Engineer: What surface does this nanobody cover on its target, an archaeal DUF1579 domain-containing protein?
Target sequence: MVNAESTINRLTGEWSVSMKFSMEGGVAKGRGTAVGRSIALGRGVQFVLKGNLEGIGTYEDNSLVAYDAEEDTICLFTVTSMGVVHTRTGRYEGGDTLVMRWSGRLRGRPAEEEITVSLFSEDAFAIRQVVRVDGTITTIGEYQYQRSGHGVLEEPVPTFA
Starting nanobody: QVQLQESGGGSVQAGGSLRLSCVASGSLIGFYVVDWYRQAPGKQRELVAGILTNGDTNYGDFVKGRFTISRDNAKNTVYLQMDSLKPEDTAVYYCAAELEFEGVLSNKYWGHGTQVTVSS

The two are predicted to dock like this:
């Protein structure tokens, strides 16, 4: 059965990642690793990326992604080491692509963000991030993920209490 | 984390010129919004000039075309060329930088400052 939760749970496991950010100040490239952990008994995924961007330094991205069945909405909450704290939302339209958006203000100006997750196989997916400020694209982020292992990390984290 | 070091300050007669340098280490300055500020004794710190990641510049009203900010990414350095200096330009000059990433600015990183003294 393919549904929003089963599609989100394809992010579980261990991943290697290459990153490219095209920004007004130039292009920053990096590499890292990520771990997706099933949470709340399969209701969502905690996804943690740790890496390094050439010429910038250490980069971390911590996300929670889940499906809100009452609102028919995929929710993605992210905190990054660069100071992004955004909730992005989108509908699951079926298939192997998740599209989520945020809108608000960046540095006092109207801003929008679109996140597209493209699931190519059990072992590969990509993320494309487009940031617009005052209608102008200011950032294109591209992440290429490859599964790096099969292991116990796909199991839920034990809880006590 | 970026670290900033100013240099090029000193004493000069009115009408003279100085070139301040802000050298960055630990990160590439091209990804930063960089500003020069100044603070004279008994006054509040004020913006002198700024350069955005796209290269656009801005200046405080008191500059009136006398100062020019520029960036040399190969030297990881931002400059402030100060011409037609006046005694009222006497101050400590500070370089400040904010990383711009995904449209968000980091906390502001400050240099230690360099003294500029303009005698009449």
């Amino acid at each position: 059965m393919v549904n929003a939760e089963s599609t989100i749970n394809r992010l579980t496991g261990e991943w290697s990642v290459s990153m490219k950010f095209s920004m007004e100040g130039g292009v920053a490239k990096g590499r890292g690793t990520a771990v997706g952990r099933s949470i709340a008994l399969g209701r969502g995924v905690q996804f943690v990326l740790k890496g390094n961007l050439e010429g910038i330094g250490t980069y971390e991205d911590n996300s929670l992604v889940a499906y809100d069945a009452e609102e028919d909405t995929i929710c993605l909450f992210t905190v990054t080491s660069m100071g992004v704290v955004h909730t992005r939302t989108g509908r699951y339209e079926g298939g192997d692509t998740l599209v989520m958006r945020w809108s608000g203000r960046l540095r006092g100006r109207p801003a929008e963000e679109e996140i597209t997750v493209s699931l190519f196989s059990e072992d590969a997916f990509a993320i494309r991030q487009v940031v617009r400020v005052d209608g102008t694209i200011t950032t294109i982020g591209e992440y290429q993920y490859q599964r790096s292992g099969h292991g116990v990390l796909e199991e839920p984290v034990p809880t006590f209490a | 984390q970026v670290q900033l070091q100013e240099s090029g300050g000193g004493s000069v007669q009115a009408g003279g010129s100085l070139r301040l340098s802000c050298v960055a280490s630990g990160s590439l300055i091209g990804f930063y919004v960089v500003d020069w500020y100044r603070q004279a004794p008994g006054k509040q710190r004020e913006l002198v000039a700024g350069i955005l990641t796209n290269g656009d510049t801005n200046y405080g009203d008191f500059v009136k075309g006398r100062f020019t900010i520029s960036r040399d990414n190969a030297k990881n350095t931002v400059y402030l060329q100060m011409d037609s200096l006046k005694p009222e330009d006497t101050a400590v000059y500070y370089c400040a930088a904010e990383l711009e990433f995904e449209g968000v600015l980091s906390n502001k990183y400050w240099g230690h400052g360099t003294q500029v003294t303009v005698s009449s």

Analyst: It covers strands bearing Phe21, Met23, Leu53, Ile56 and Tyr59, and loops bearing Glu24, Gly55, Met82 and Arg107, mostly through CDR1 and CDR3. All structures and binding effects here are predicted, not measured. Numbering is sequential along each chain, with no antibody scheme.

Engineer: The binder's Thr53, in CDR2, grazes target Glu24 and Gly25. Does p.Thr53His raise, lower or preserve binding?

Analyst: It lowers predicted binding. Histidine presses closer to both, but binder Ser27 loses its hydrogen bond to the target's Gly55 backbone. The extra bulk may nudge the binder off its seat.

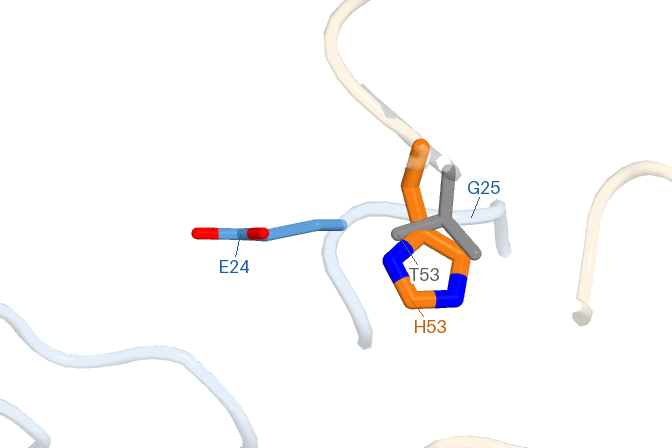
The p.Thr53His swap beside Glu24 and Gly25, with the old side chain gray, the new one orange and target residues blue. Here and below, any dashes link polar atoms that lie close in one sampled model; some don't hold up in repeat predictions, and the text doesn't count them.

Engineer: In CDR1, Gly26 skims target Ile56. In CDR3, Phe101 nestles among target Phe21, Met23, Leu53, Ile56, Tyr59 and Met82. Does p.Gly26Val + p.Phe101Val enhance affinity?

Analyst: No, predicted affinity is greatly diminished, and no reliable pose emerges. Valine probably underfills that hydrophobic pocket, though losing the flexible glycine could also matter.

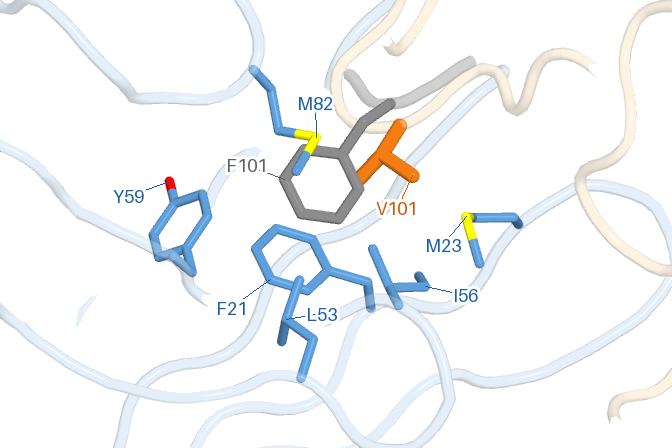
The p.Phe101Val swap with target Phe21, Met23, Leu53, Ile56, Tyr59 and Met82.

Engineer: Gly30, in CDR1, just reaches target Gly25. What does p.Gly30Arg do to affinity?

Analyst: It raises predicted affinity, so this candidate becomes the baseline. Arginine only brushes target Gly25 and Val27, which hardly explains the gain.

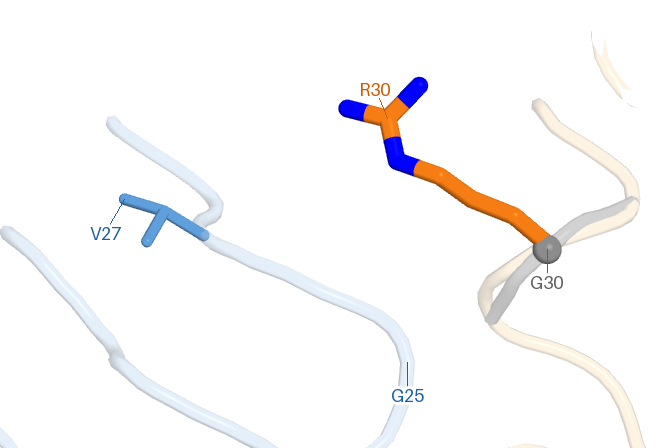
The p.Gly30Arg swap near target Gly25 and Val27.

Engineer: Leu105, in CDR3, rests against target Arg107. Should I worry about p.Leu105Asp?

Analyst: Yes, binding is predicted to worsen. Aspartate forms a salt bridge with Arg107, as does binder Glu98, but binder Glu100 loses its own. Rearranged charge pairs apparently don't repay the loss of leucine's nonpolar contact.

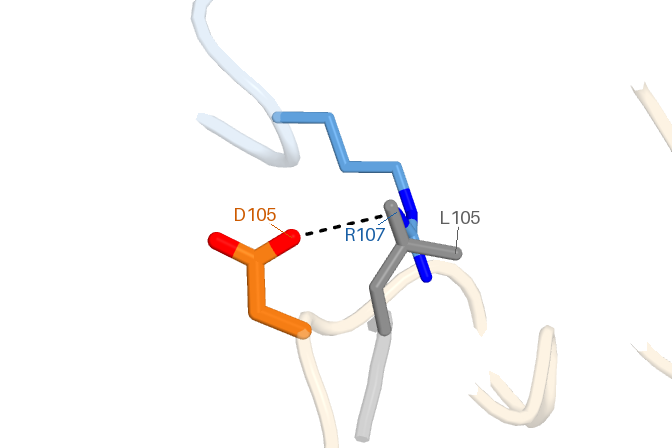
The p.Leu105Asp swap beside target Arg107.

Engineer: Leu28, in CDR1, lies against target Gly55, and their backbones share a hydrogen bond. Is p.Leu28Ile favourable?

Analyst: No, it is predicted to be strongly unfavourable, with no trustworthy pose. Isoleucine branches right beside the backbone, which may disturb that pairing.

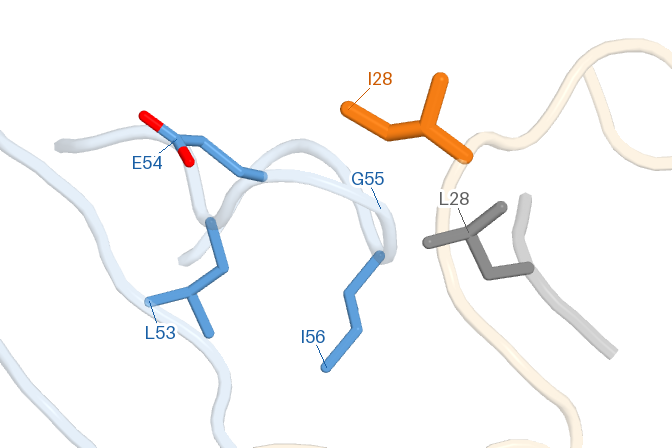
The p.Leu28Ile variant laid onto the baseline pose, with target Leu53, Glu54, Gly55 and Ile56.

Engineer: Take Thr53 again, at the edge of target Glu24 and Gly25, and Leu105, against Arg107. Does p.Thr53Ile + p.Leu105Gly raise, lower or preserve binding?

Analyst: It lowers predicted binding sharply. Isoleucine meets Glu24, glycine scarcely reaches Arg107, and binder Phe31 slips off target Val27. Stripping away the leucine plausibly hurts, but either swap could be responsible.

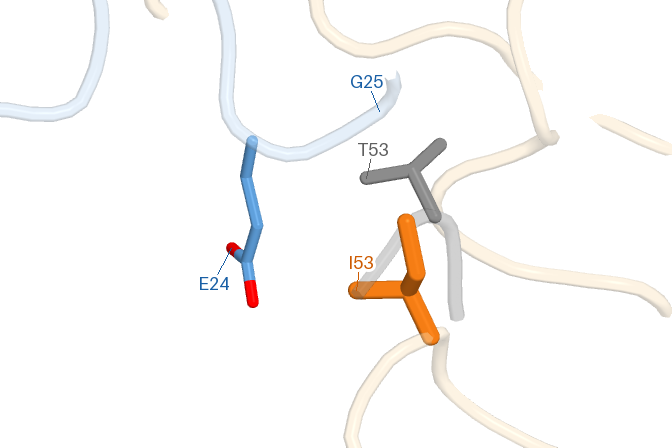
The p.Thr53Ile swap beside target Glu24 and Gly25.

Engineer: In CDR1, Ser27 hydrogen-bonds to the target backbone at Gly55 and Ile56. Phe31 spreads over those two, Met23, and Gly25 through Ala28. Does p.Ser27Asp + p.Phe31Ile improve on the baseline's affinity?

Analyst: No, predicted affinity falls a long way. Neither new residue holds a steady contact, the pose shifts, and binder Leu28 leaves Gly55, while binder Tyr32 meets target Leu106 and Arg107. CDR1 seems to lose its footing, through either swap or both.

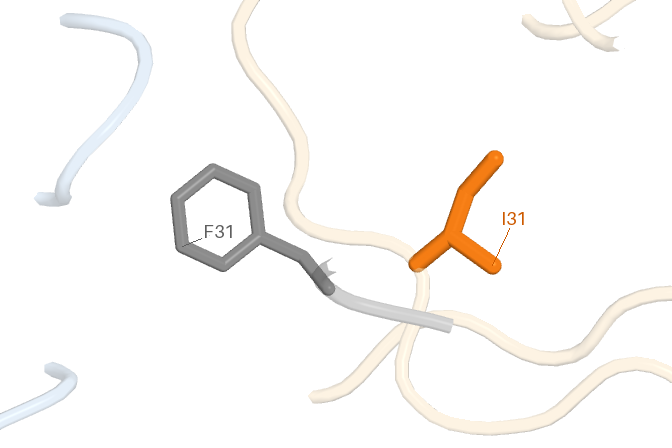
The p.Phe31Ile swap, with the old binder laid onto the new pose and no target residue close enough to draw.

Engineer: Ser27 has those backbone bonds, and Gly103, in CDR3, lightly touches target Leu106, Arg107 and Thr139. What does p.Ser27Asp + p.Gly103Tyr do?

Analyst: It lowers predicted affinity severely, leaving no dependable pose. Asp27 is common to this candidate and the previous one, making it a suspect: unlike serine, charged aspartate cannot donate a side-chain hydrogen bond to a backbone carbonyl. Neither pair isolates it, though.

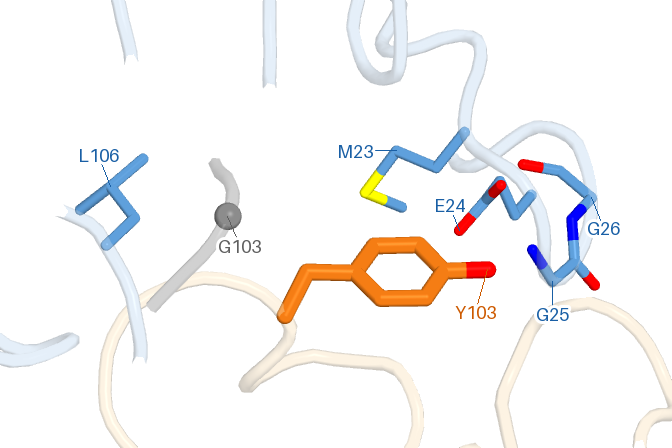
The p.Gly103Tyr swap, with the variant laid onto the baseline pose near target Met23, Glu24, Gly25, Gly26 and Leu106.

Engineer: Leu28 pairs with target Gly55, while Glu102, in CDR3, touches target Phe21 and hydrogen-bonds to Gln129. Could p.Leu28Asn + p.Glu102Gln wreck binding?

Analyst: It seems to leave predicted binding alone, and the baseline stays. Asparagine keeps the backbone pairing. Glutamine keeps glutamate's contacts, adding target Val84 and a hydrogen bond to Tyr143. Neither leucine's greasiness nor glutamate's charge looks essential, unless the effects cancel.

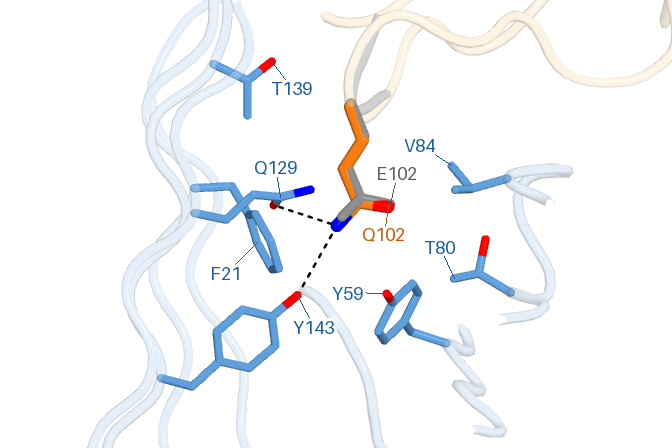
The p.Glu102Gln swap with target Phe21, Val84, Gln129 and Tyr143.

Engineer: Thr53 still makes only glancing contact with target Glu24 and Gly25. Is p.Thr53Arg favourable?

Analyst: No, the prediction is unfavourable. Arginine leans on both without forming a salt bridge to Glu24. Binder Arg30 gains a hydrogen bond to the Gly25 backbone, but Ser27 loses its bond to Gly55. As with histidine, a larger residue here seems to unsettle CDR1.

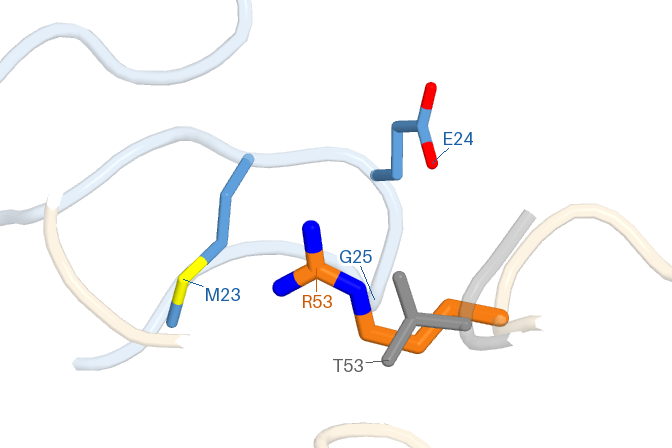
The p.Thr53Arg swap beside target Met23, Glu24 and Gly25.

Engineer: Phe101 occupies the pocket around target Phe21 and Tyr59. Does p.Phe101Tyr raise, lower or preserve binding?

Analyst: It lowers predicted binding drastically, and no convincing pose remains. The only addition is a hydroxyl, so the pocket probably lacks room or a polar partner for it.

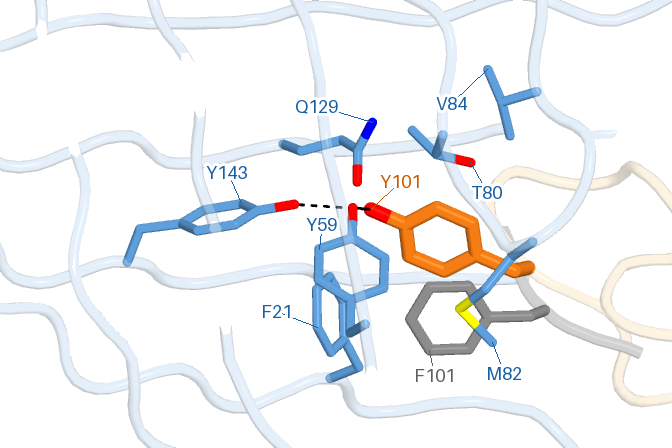
The p.Phe101Tyr swap with target Phe21, Tyr59, Met82, Gln129 and Tyr143.

Engineer: With Phe101 in that pocket and Gly103 skimming target Leu106, Arg107 and Thr139, does p.Phe101Ile + p.Gly103Lys enhance affinity?

Analyst: No, predicted affinity is far weaker. Isoleucine keeps Phe21, Met23 and Met82 but misses Leu53, Ile56 and Tyr59, and lysine only grazes target Val84. The pose shifts, breaking the polar contacts of binder Ser27, Glu100 and Glu102. An underfilled pocket is plausible, though lysine may contribute.

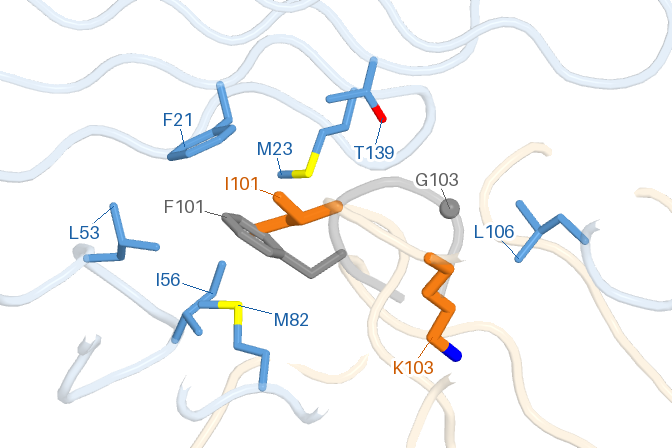
The p.Phe101Ile + p.Gly103Lys swaps with target Phe21, Met23, Leu53, Ile56, Met82, Leu106 and Thr139.

Engineer: Phe101's neighbours include target Leu53, Ile56 and Met82. What does p.Phe101Lys do to affinity?

Analyst: It lowers predicted affinity steeply, with no credible pose. Burying a charge among those nonpolar side chains is likely too costly.

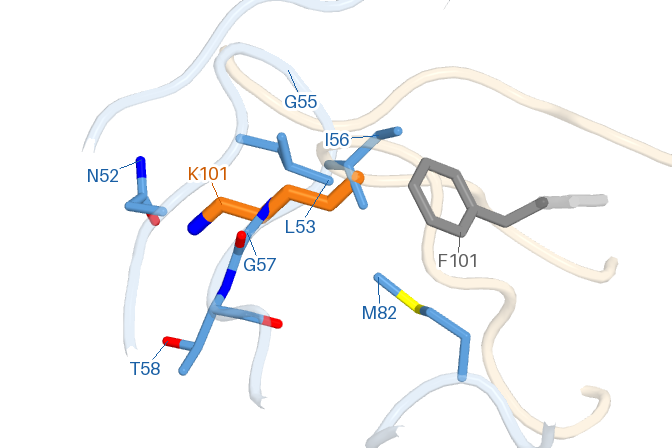
The p.Phe101Lys variant laid onto the baseline pose, with target Leu53, Gly55, Ile56 and Met82.

Engineer: Glu100, in CDR3, forms a salt bridge with target Arg107 but lies near the like-charged Glu24. Should I worry about p.Glu100Asp?

Analyst: No, it should enhance predicted binding, and it joins Arg30 in the baseline. Both charge interactions persist, while binder Glu102 comes off target Phe21. A shorter side chain may hold the bridge with less flexibility to lose, but the contacts don't settle the reason.

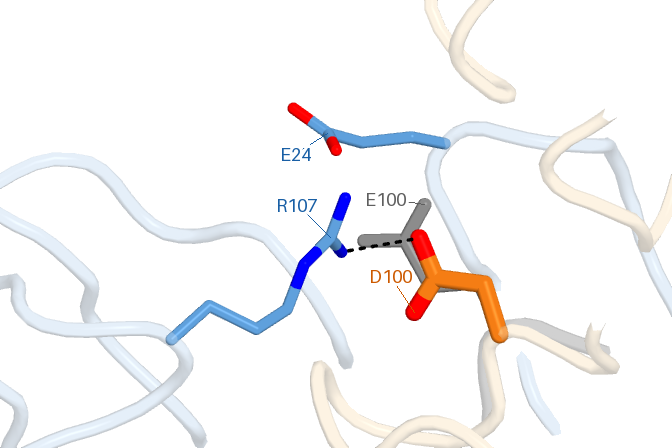
The p.Glu100Asp swap with target Glu24 and Arg107.

Engineer: Leu28 lies along target Gly55, and Gly103 now just brushes target Leu106 and Arg107. Is p.Leu28Tyr + p.Gly103Tyr favourable?

Analyst: Yes, it is predicted to be favourable, and both swaps enter the baseline. Tyr28 keeps the backbone bond and also reaches target Glu54. Tyr103 settles against target Leu106, Arg107, Val133 and Thr138 and hydrogen-bonds to Arg109. The broader contact probably helps, though the credit can't be divided. Tyr103 evidently can fit, which adds to the suspicion of Asp27 earlier.

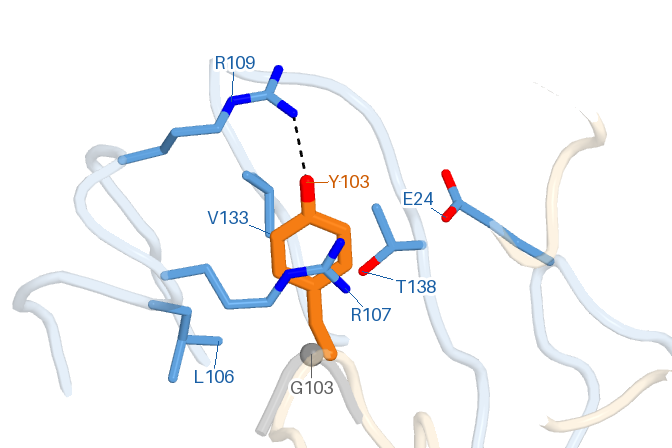
The p.Gly103Tyr swap with target Leu106, Arg107, Arg109, Val133 and Thr138.

Engineer: Phe101 retains its hydrophobic surroundings, from target Phe21 to Met82. Does p.Phe101Asp raise, lower or preserve binding?

Analyst: It lowers predicted binding heavily. Aspartate keeps only Met23 and hydrogen-bonds to target Thr139. The pose shifts, and binder Ser27 and Arg30 lose their hydrogen bonds to the target backbone. A small charged group presumably can neither fill the pocket nor tolerate burial.

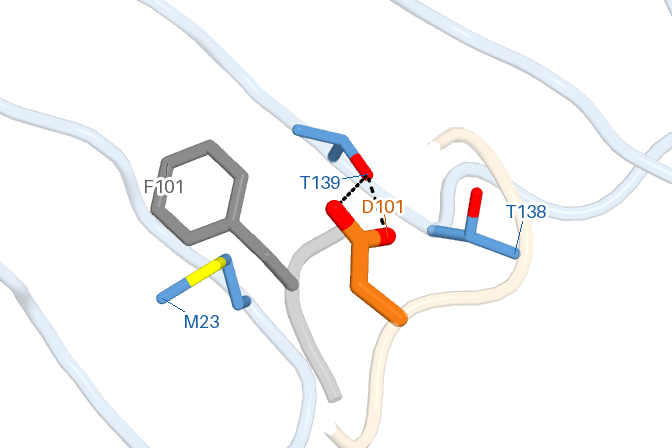
The p.Phe101Asp swap, with the old binder laid onto the new pose near target Met23, Thr138 and Thr139.

Engineer: Which design comes out best overall?

Analyst: The one carrying p.Leu28Tyr + p.Gly30Arg + p.Glu100Asp + p.Gly103Tyr. Its predicted binding is far better than the starting design's, and its modelled interface is confident.
Final sequence: QVQLQESGGGSVQAGGSLRLSCVASGSYIRFYVVDWYRQAPGKQRELVAGILTNGDTNYGDFVKGRFTISRDNAKNTVYLQMDSLKPEDTAVYYCAAELDFEYVLSNKYWGHGTQVTVSS

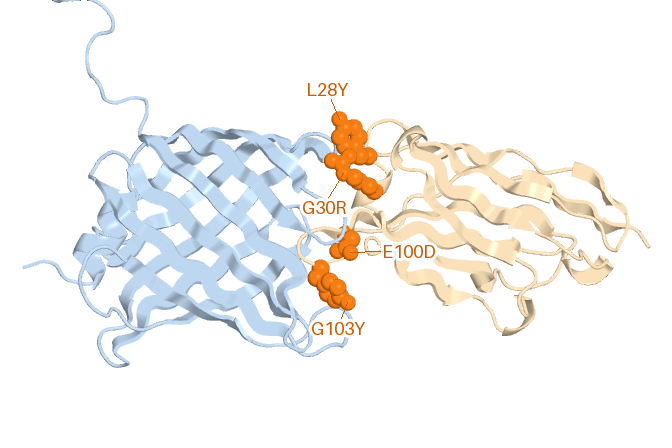
The whole final complex, with the target pale blue, the binder pale orange and side chains that differ from the start as orange spheres.

Engineer: So what does this target want from a binder?

Analyst: The predictions favor phenylalanine at binder position 101, filling the hydrophobic pocket. Every candidate with a smaller, hydroxylated or charged residue there fares far worse.

In CDR1, they favor Ser27 and residue 28 bonded to the target's Gly55 backbone, Phe31 spread across the glycine-rich surface, and Arg30, which ends up hydrogen-bonded to the target's Val27 backbone. Position 28 accepts leucine and, in paired swaps, asparagine or tyrosine.

Around target Arg107, they favor a short acid at 100, leucine at 105 and tyrosine at 103, the last supported only alongside Tyr28. Glutamate or glutamine at 102 can bond to target Gln129.

They argue against isoleucine at 28, bulkier replacements for Thr53, aspartate or glycine at 105 and, less certainly, aspartate at 27. An added contact or salt bridge is a poor trade when it appears to displace these anchors.